# Side-chain preferences of a minibinder against a TonB domain protein

The starting design was a 63-residue minibinder that sat against a TonB C-terminal domain-containing protein from Janthinobacterium, pairing its last strand with a strand of the target.

Target sequence: MPYRLSPSSAGSLLATNCLAILLAGCHTATPAPLSTPAVRVPASMPAGCTPPAWPLGEKRRGAQGRVTLHFTVEADGKVSAAAVIRSSGYPALDEAARDALARCTFQPETLDGKPVASKVIMPYQWINE

Starting binder sequence: SFSPAYKRVDSQGRPYWAVRDEKGRVIPLEPGKKYLVRINGFLVEIVFKDGEIPAIVIRQNRQ

Predicted structure:
């Protein structure tokens, strides 16, 4: 009738596991704000300017066509760089459109409500009637 | 990028693209349609395809 008098050690290990879980249970990894999508509103139509005037020689010749312009528009809406990236076939029409529209003030692009510099691609159609 | 168009919400809560002309009128844009609108003294052609930002061409005419 001899008993095994070995004491069970089952009770003392459980307390250690609870402390480890509590120390590791801080889910303090808040999602970074950088996961929130930025809100970007494109640049919009220029104001405060006269549309390009016809070069008289080109109008009389019946010249027409589409010029594609590239502008750098600053945060204040002013144009700091202007280029012709596709010609209408008539350099005088290209230059007249580029120069007149470069004097305009654009509604600048905004990023999260703040004005930013941006690039604007602007097709401009000369129609001779 | 560059666009005169902006999103609006109709009376049923559905989003749609629109432009405002120089007289302040709001013109709703329908997919597959072409529009000719005056904005800030410019004549603007707008082409709209569903699921895209409306594309524009600025036009000179006899103004």
């Amino acid at each position: 009738m001899p008993y095994r008098l070995s004491p069970s050690s089952a009770g003392s290990l459980l307390a250690t596991n609870c402390l480890a879980i509590l120390l590791a249970g801080c889910h303090t990894a808040t999602p970074a704000p950088l996961s929130t999508p930025a809100v970007r509103v494109p640049a919009s139509m220029p104001a405060g300017c006269t549309p390009p005037a016809w070069p008289l020689g080109e109008k009389r010749r019946g010249a027409q066509g589409r010029v594609t312009l590239h502008f750098t528009v600053e945060a204040d809406g002013k144009v700091s760089a202007a280029a012709v990236i596709r010609s209408s076939g008539y350099p005088a029409l290209d230059e007249a459109a580029r120069d007149a529209l470069a004097r305009c003030t654009f509604q600048p692009e905004t990023l999260d409500g703040k004005p930013v510099a941006s690039k604007v691609i602007m097709p401009y159609q000369w129609i001779n009637e | 990028s560059f666009s005169p168009a902006y999103k609006r919400v109709d009376s049923q809560g559905r989003p749609y693209w629109a432009v405002r002309d120089e007289k302040g009128r709001v013109i709703p844009l329908e997919p597959g349609k072409k529009y000719l609108v005056r904005i800030n003294g410019f004549l603007v052609e707008i082409v709209f395809k569903d699921g895209e930002i409306p594309a524009i061409v600025i036009r000179q005419n006899r103004q």

All structures and outcomes described here were computed by a model, and none was measured.

Along the paired strand, binder I58 and Q60 made backbone hydrogen bonds with target Q125, and I58 made another with target P123. At the binder's N-terminus, S1 and S3 bonded to the backbone of target A43, while F2 lay against target A43, S44, M45, F106, V120 and M122. Binder N40 bonded to the backbone of target P46, and binder F42 covered target M45, P46, C49, P51 and L101. Binder P4, I39, V44 and I58 also gathered around target M45.

Each round applied edits to the best binder so far, called the parent, and was judged against it.

## The paired strand and its neighbors

Round 1 introduced S3N/Q60N, and predicted binding was weaker. Binder N3 lost the serine's hydrogen bonds to target A43 and S44. Binder Q60 had bonded to target Y124 and the backbone of P52, but the pose shifted and the shorter asparagine lay by target W54, K59, N128 and E129. Either edit could have prompted the move.

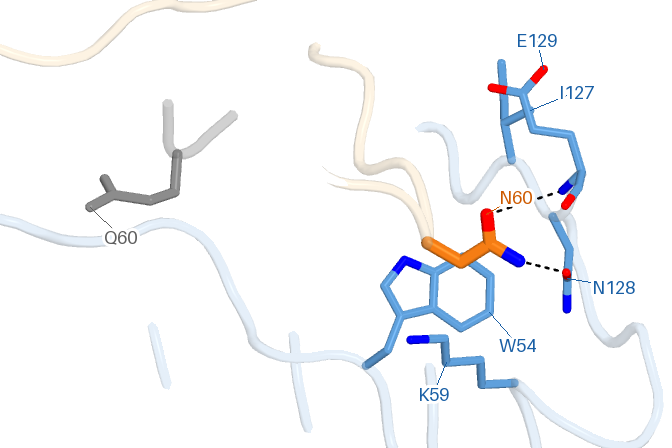
Q60N beside target W54, K59, N128 and E129, with the old binder laid onto the new pose, the old side chain gray, the new one orange and target residues blue. Dashes in these pictures mark polar contacts in a single prediction; the text goes by what most predictions agree on, which may be fewer bonds.

In round 2, I58V was strongly disfavored by the calculation. The isoleucine had nestled against target M45, M122 and Y124, and the variant could not be placed with confidence. Valine suits a strand but is one carbon smaller, so this hydrophobic site probably needed the extra reach.

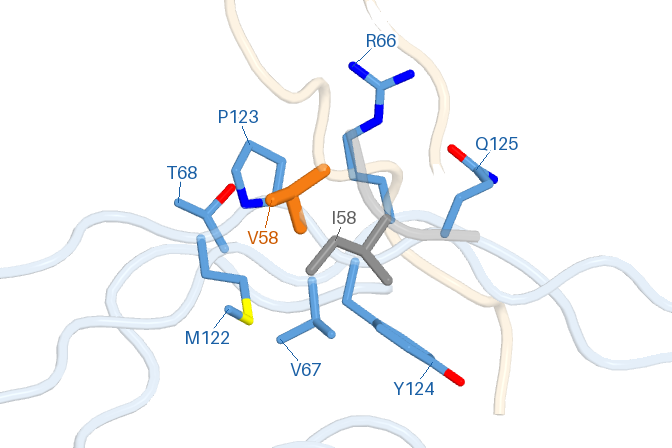
I58V laid onto the parent's pose, near target M122, P123, Y124 and Q125.

With P4N/Q60L in round 3, the modelled interaction got weaker. Binder N4 stayed against target M45 and added a hydrogen bond to its backbone. Binder L60 preserved the strand pairing and the contact with target Y124 and W126, but had no amide to bond with target P52 and Y124. That loss may have mattered, although binder S1 also let go of target A43.

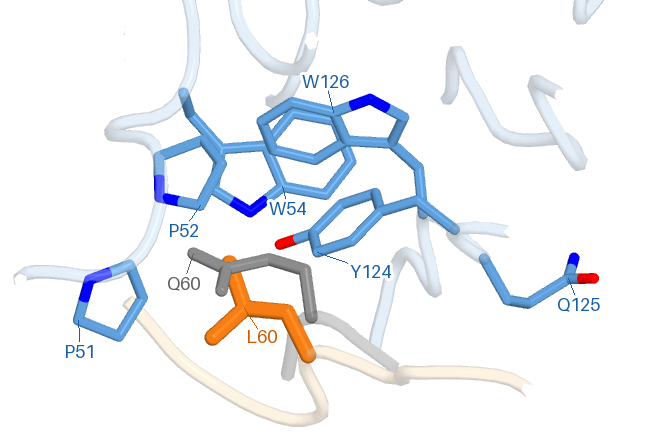
Q60L among target P52, W54, Y124 and W126.

Round 4, V57L/Q60R, gave a design less likely to bind, by the model. The pose was different: binder position 57 moved from target R66 and P123 to Q125 and I127, and binder R60 left target Y124 and W126 for W54, K59 and N128. The strand seemed to have slid along its partner, perhaps to accommodate the larger side chains.

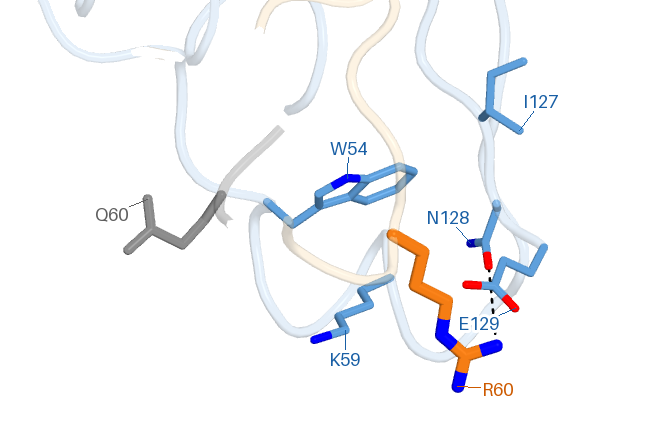
Q60R near target W54, K59 and N128, with the old binder laid onto the new pose.

Round 5 introduced I56P/R62L, and predicted binding was stronger, making this the parent. Binder position 56 only grazed the target before and after, and binder L62 rested on target E129 as the arginine had. Binder I53 gained contact with target P42, while binder P4 and R59 lost their packing against target M45 and Q125, respectively. Proline may have stiffened the strand's approach, but the contacts did not explain the gain or separate the edits.

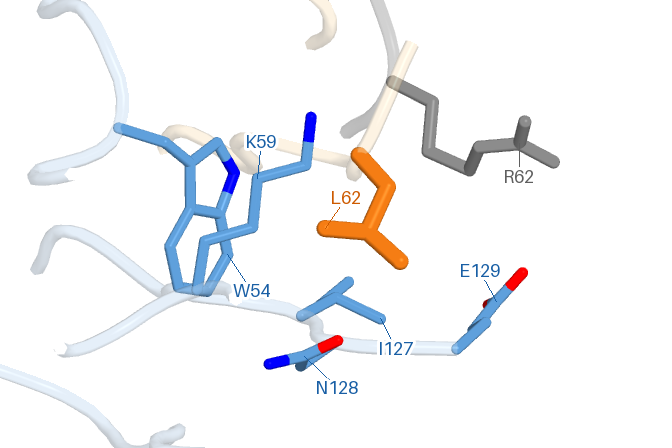
R62L beside target W54, K59, N128 and E129.

## The surface around target M45 and the adjoining strand

In round 6, S1A/I39M made the modelled interaction much weaker, leaving no reliable pose. Binder S1 had made backbone hydrogen bonds to target A43, E109 and K119, and binder I39 had touched target M45. Alanine can in principle keep such bonds, and methionine is more flexible than isoleucine, but neither edit was tested alone.

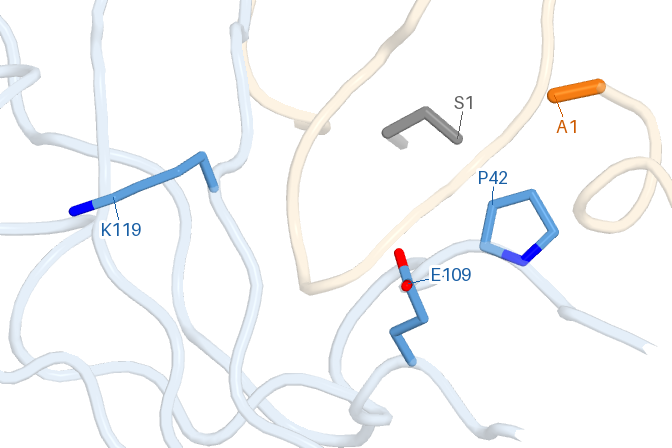
S1A laid onto the parent's pose, near target P42, E109 and K119.

The calculation strongly disfavored F42Q/L62M in round 7. No dependable placement emerged. Binder L62 had leaned on target E129, whereas binder F42 had covered the broad nonpolar patch containing target M45, P51 and L101. A polar amide would plausibly be a poor substitute for the ring there.

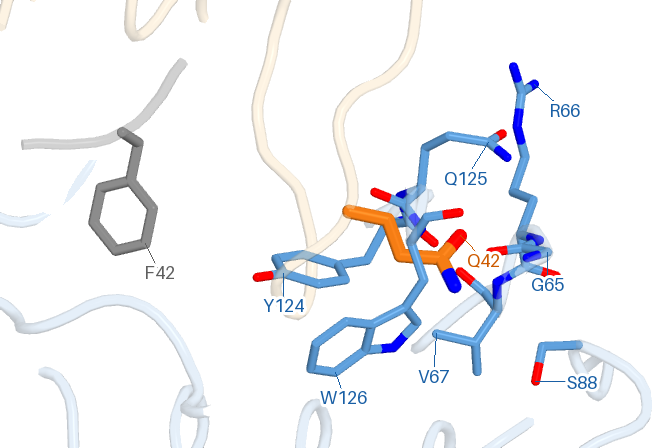
F42Q laid onto the parent's pose, with target R66, Y124, Q125 and W126.

Round 8 combined V57Y/Q60L, and predicted binding was far weaker. Binder V57 had lain against target R66 and P123, and binder Q60 against target W54, Y124 and W126. The model could not settle on a pose. Because Q60L had retained one in round 3, the bulky tyrosine may have added a difficulty, though the parents differed.

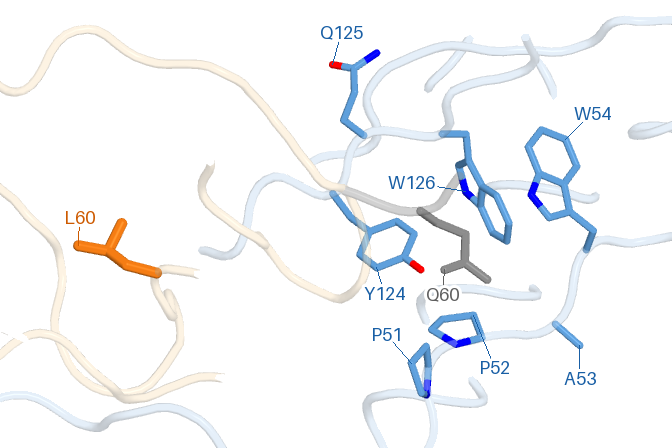
Q60L laid onto the parent's pose, among target P52, W54, Y124 and W126.

After N40M/F42L in round 9, the design was much less likely to bind, by the model, and its position was uncertain. Methionine could not reproduce the asparagine's hydrogen bond to the backbone of target P46, and leucine offered less surface than phenylalanine to target C49, P51 and L101. Both losses may have contributed.

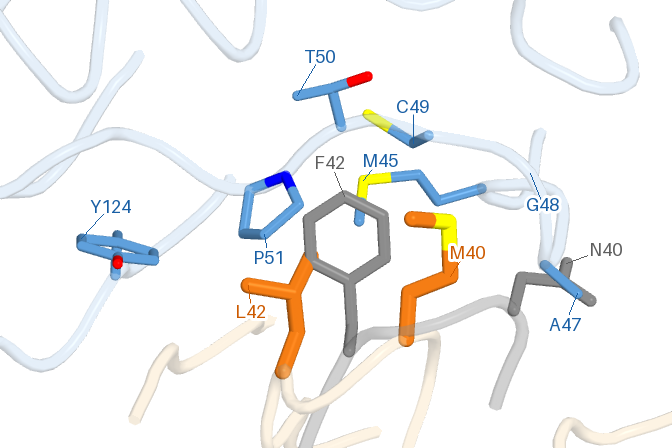
N40M/F42L near target M45, A47, C49 and P51.

Round 10 tested F2A/F42V, which was heavily disfavored by the calculation. The edits removed both rings flanking target M45, one reaching target F106 and V120, the other target P51 and L101. No trustworthy pose remained, consistent with small side chains leaving these hydrophobic surfaces uncovered.

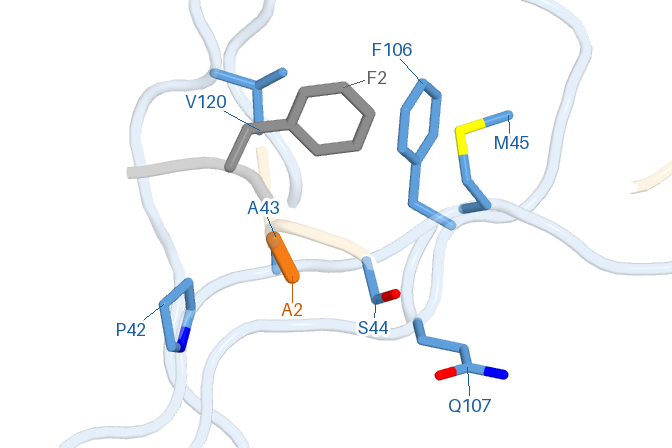
F2A laid onto the parent's pose, beside target A43, M45, F106 and V120.

For F42G/R59V in round 11, predicted binding was much weaker, with no secure placement. Glycine removed the side chain that had covered target M45, P51 and L101, and may also have loosened its own strand. The effect of shortening binder R59, which had touched target I127, could not be separated.

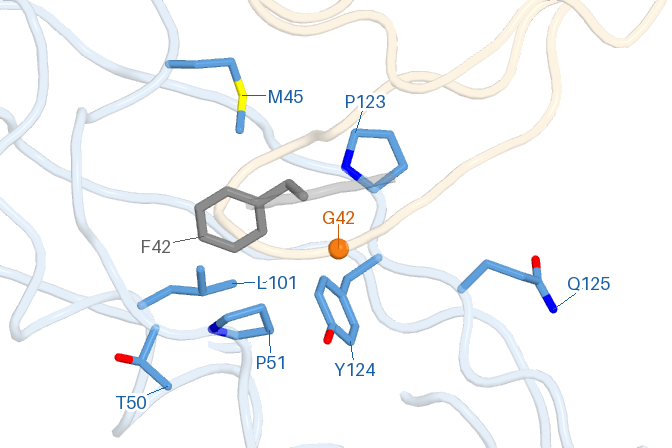
F42G laid onto the parent's pose, near target M45, P51 and L101.

## The binder's termini and nearby loops

Round 12 brought F2L/Q60S, and the modelled interaction got weaker. Binder L2 made no steady contact where the ring had met target F106, V120 and M122, and binder S1 and S3 lost their backbone bonds to target A43. In the shifted pose, binder S60 left target Y124 and W126 for W54, K59 and N128, much as asparagine and arginine had. A new salt bridge between binder E52 and target R66 apparently did not compensate.

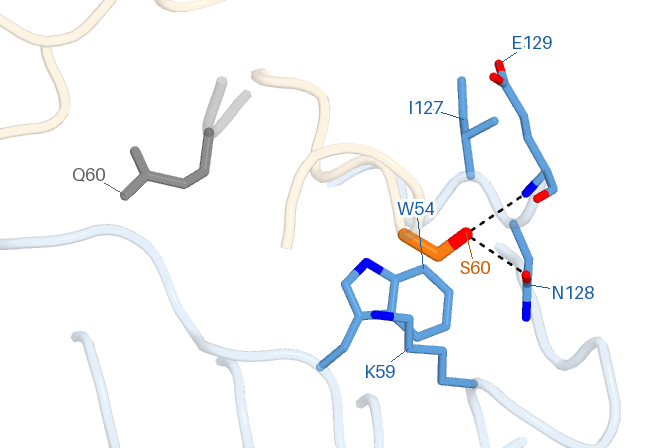
Q60S near target W54, K59 and N128, with the old binder laid onto the new pose.

In round 13, S1G was favored by the calculation and was carried forward. Binder G1 kept backbone bonds to target A43 and E109 but lost the one to K119. Far away, binder L62 gained a backbone bond with target I127. Glycine's flexibility may have let the binder settle more easily, although the local contacts offered no clear reason.

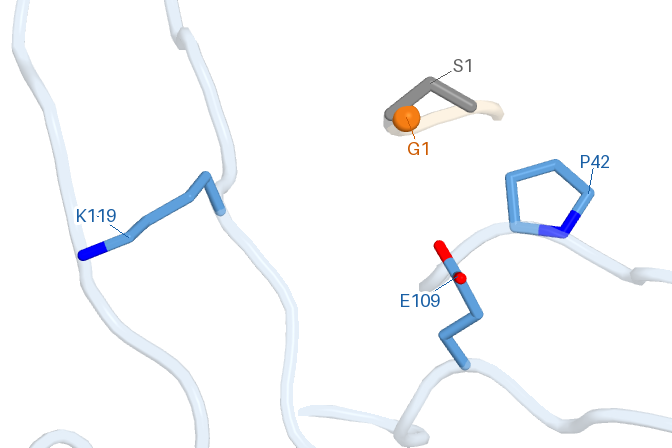
S1G beside target P42, E109 and K119.

Round 14 paired P4R/N61M, and predicted binding weakened. Binder position 4 moved from target M45 to S44, while binder M61 kept the asparagine's contacts with target W54 and I127. Binder G1 lost its bonds to target A43 and E109, and binder F2 also parted from A43. These losses suggested a disturbed N-terminus, possibly for want of proline's rigidity, but that edit was not isolated.

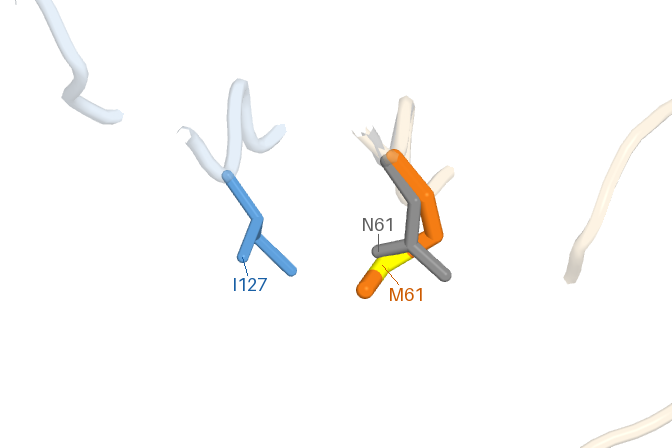
N61M beside target I127.

With V57L/Q60K in round 15, the design became far less likely to bind, by the model. Binder V57 had touched target R66 and P123, and binder Q60 had hydrogen-bonded to target P52 and Y124. Lysine is charged and cannot both donate and accept hydrogen bonds as an amide does. Without a reliable pose, this remained only a possible cause.

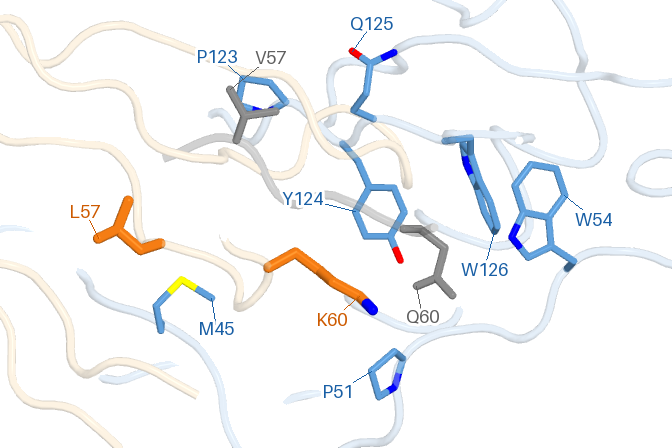
V57L/Q60K laid onto the parent's pose, along target P123, Y124, Q125 and W126.

F2V/Q63R, in round 16, was strongly disfavored by the calculation, and the complex was left poorly defined. Binder Q63 had only brushed target P52, A53 and W54, whereas binder F2 had made extensive contact around target M45, F106 and M122. Valine's short reach was therefore the likelier, though unproven, explanation.

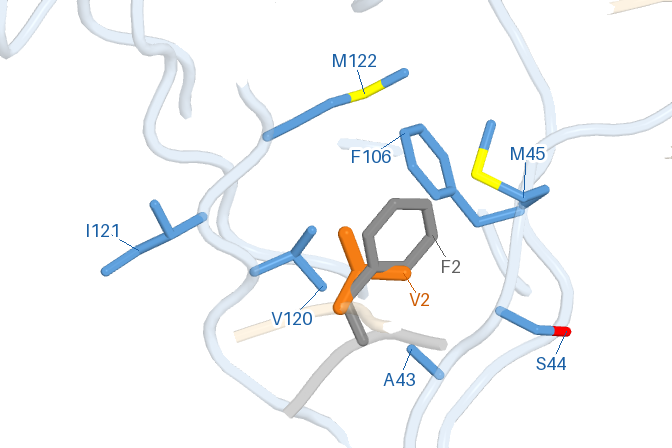
F2V among target M45, F106, V120 and M122.

Round 17 tried N40I/F42Y, and the modelled interaction got much weaker. No convincing pose was found. Isoleucine had no polar group for the backbone of target P46, and tyrosine added a hydroxyl to a ring that had faced the nonpolar target residues P51 and L101. Keeping an aromatic ring was not sufficient in this pairing.

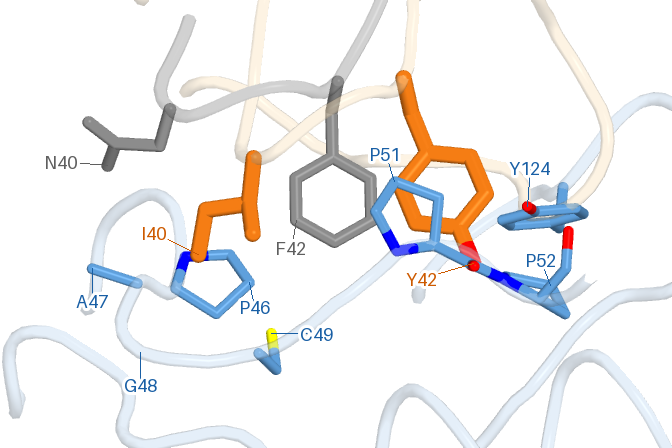
N40I/F42Y laid onto the parent's pose, near target P46, A47, C49 and P51.

In round 18, P4Y/N40V left predicted binding far weaker and the placement unresolved. Binder P4 had rested on target M45, and binder N40 had touched target A47 while bonding to P46. Every nonpolar replacement of binder N40 fared badly, which suggested a role for that bond, although each came with another edit.

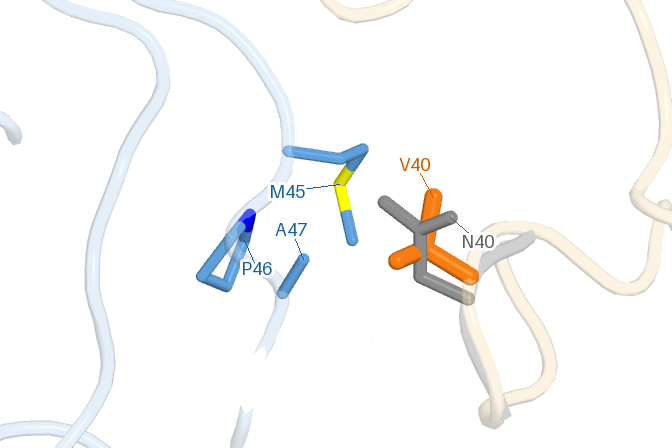
N40V laid onto the parent's pose, beside target M45, P46 and A47.

Round 19 introduced S3T/L62R, which made the design more likely to bind, by the model, and both edits were kept. Binder T3 retained the bonds to target A43 and S44 and added contact with target P42, plausibly through its extra methyl group. The restored binder R62 gave up leucine's contacts with target W54 and E129, stayed against K59 and N128, and added a hydrogen bond to N128. Its backbone bond to target I127 persisted, while binder G1 lost its bond to target E109. Either edit could have supplied the gain.

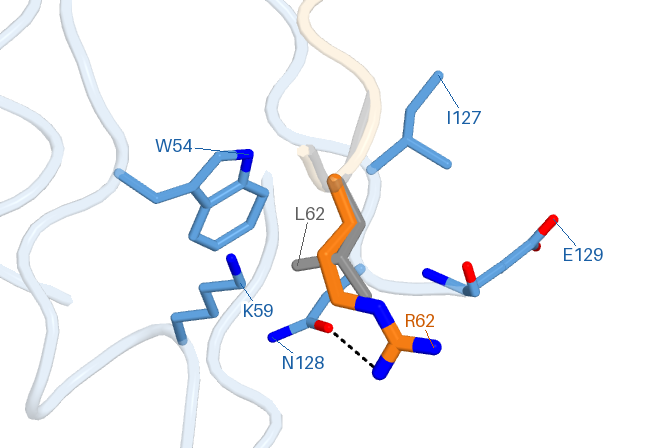
L62R beside target K59, I127, N128 and E129.

## The interface as a whole

The best design came from round 19 and differed from the start by S1G/S3T/I56P, position 62 having returned to arginine. Its predicted binding was far stronger than that of the starting design, and its interface was modelled with confidence.

Final binder sequence: GFTPAYKRVDSQGRPYWAVRDEKGRVIPLEPGKKYLVRINGFLVEIVFKDGEIPAPVIRQNRQ

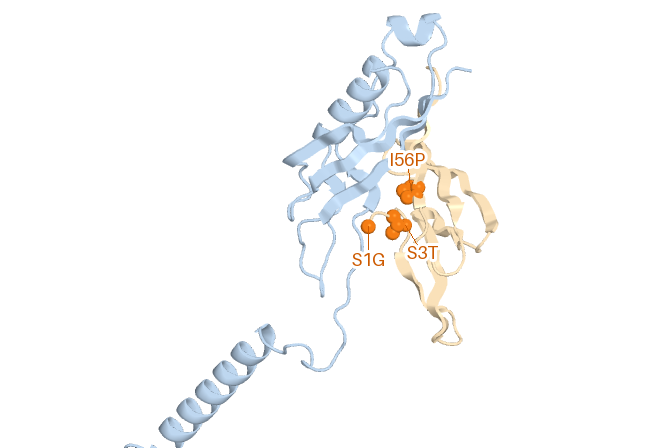
The final complex, with the target pale blue, the binder pale orange and the side chains that differ from the start shown as orange spheres.

The predictions favored a binder that paired its backbone with the target strand from P123 to I127 and enclosed target M45 in hydrophobic side chains. Isoleucine at binder position 58 had the most direct support, since even valine was strongly disfavored. Paired edits also pointed to phenylalanine at binder positions 2 and 42, asparagine at 40 to meet the backbone of target P46, and glutamine at 60 to lie against target Y124 and W126. Around this core, the model preferred glycine at binder position 1, and the best design carried T3, P4, I39, P56, V57 and R62, whose separate contributions were unresolved.

By the same predictions, the changes to avoid in the binder were shrinking the hydrophobic anchors, adding polarity at 42, removing the amide at 40, enlarging V57 and replacing Q60. Variants that moved the paired strand along the target made new contacts, but were consistently predicted to bind more weakly.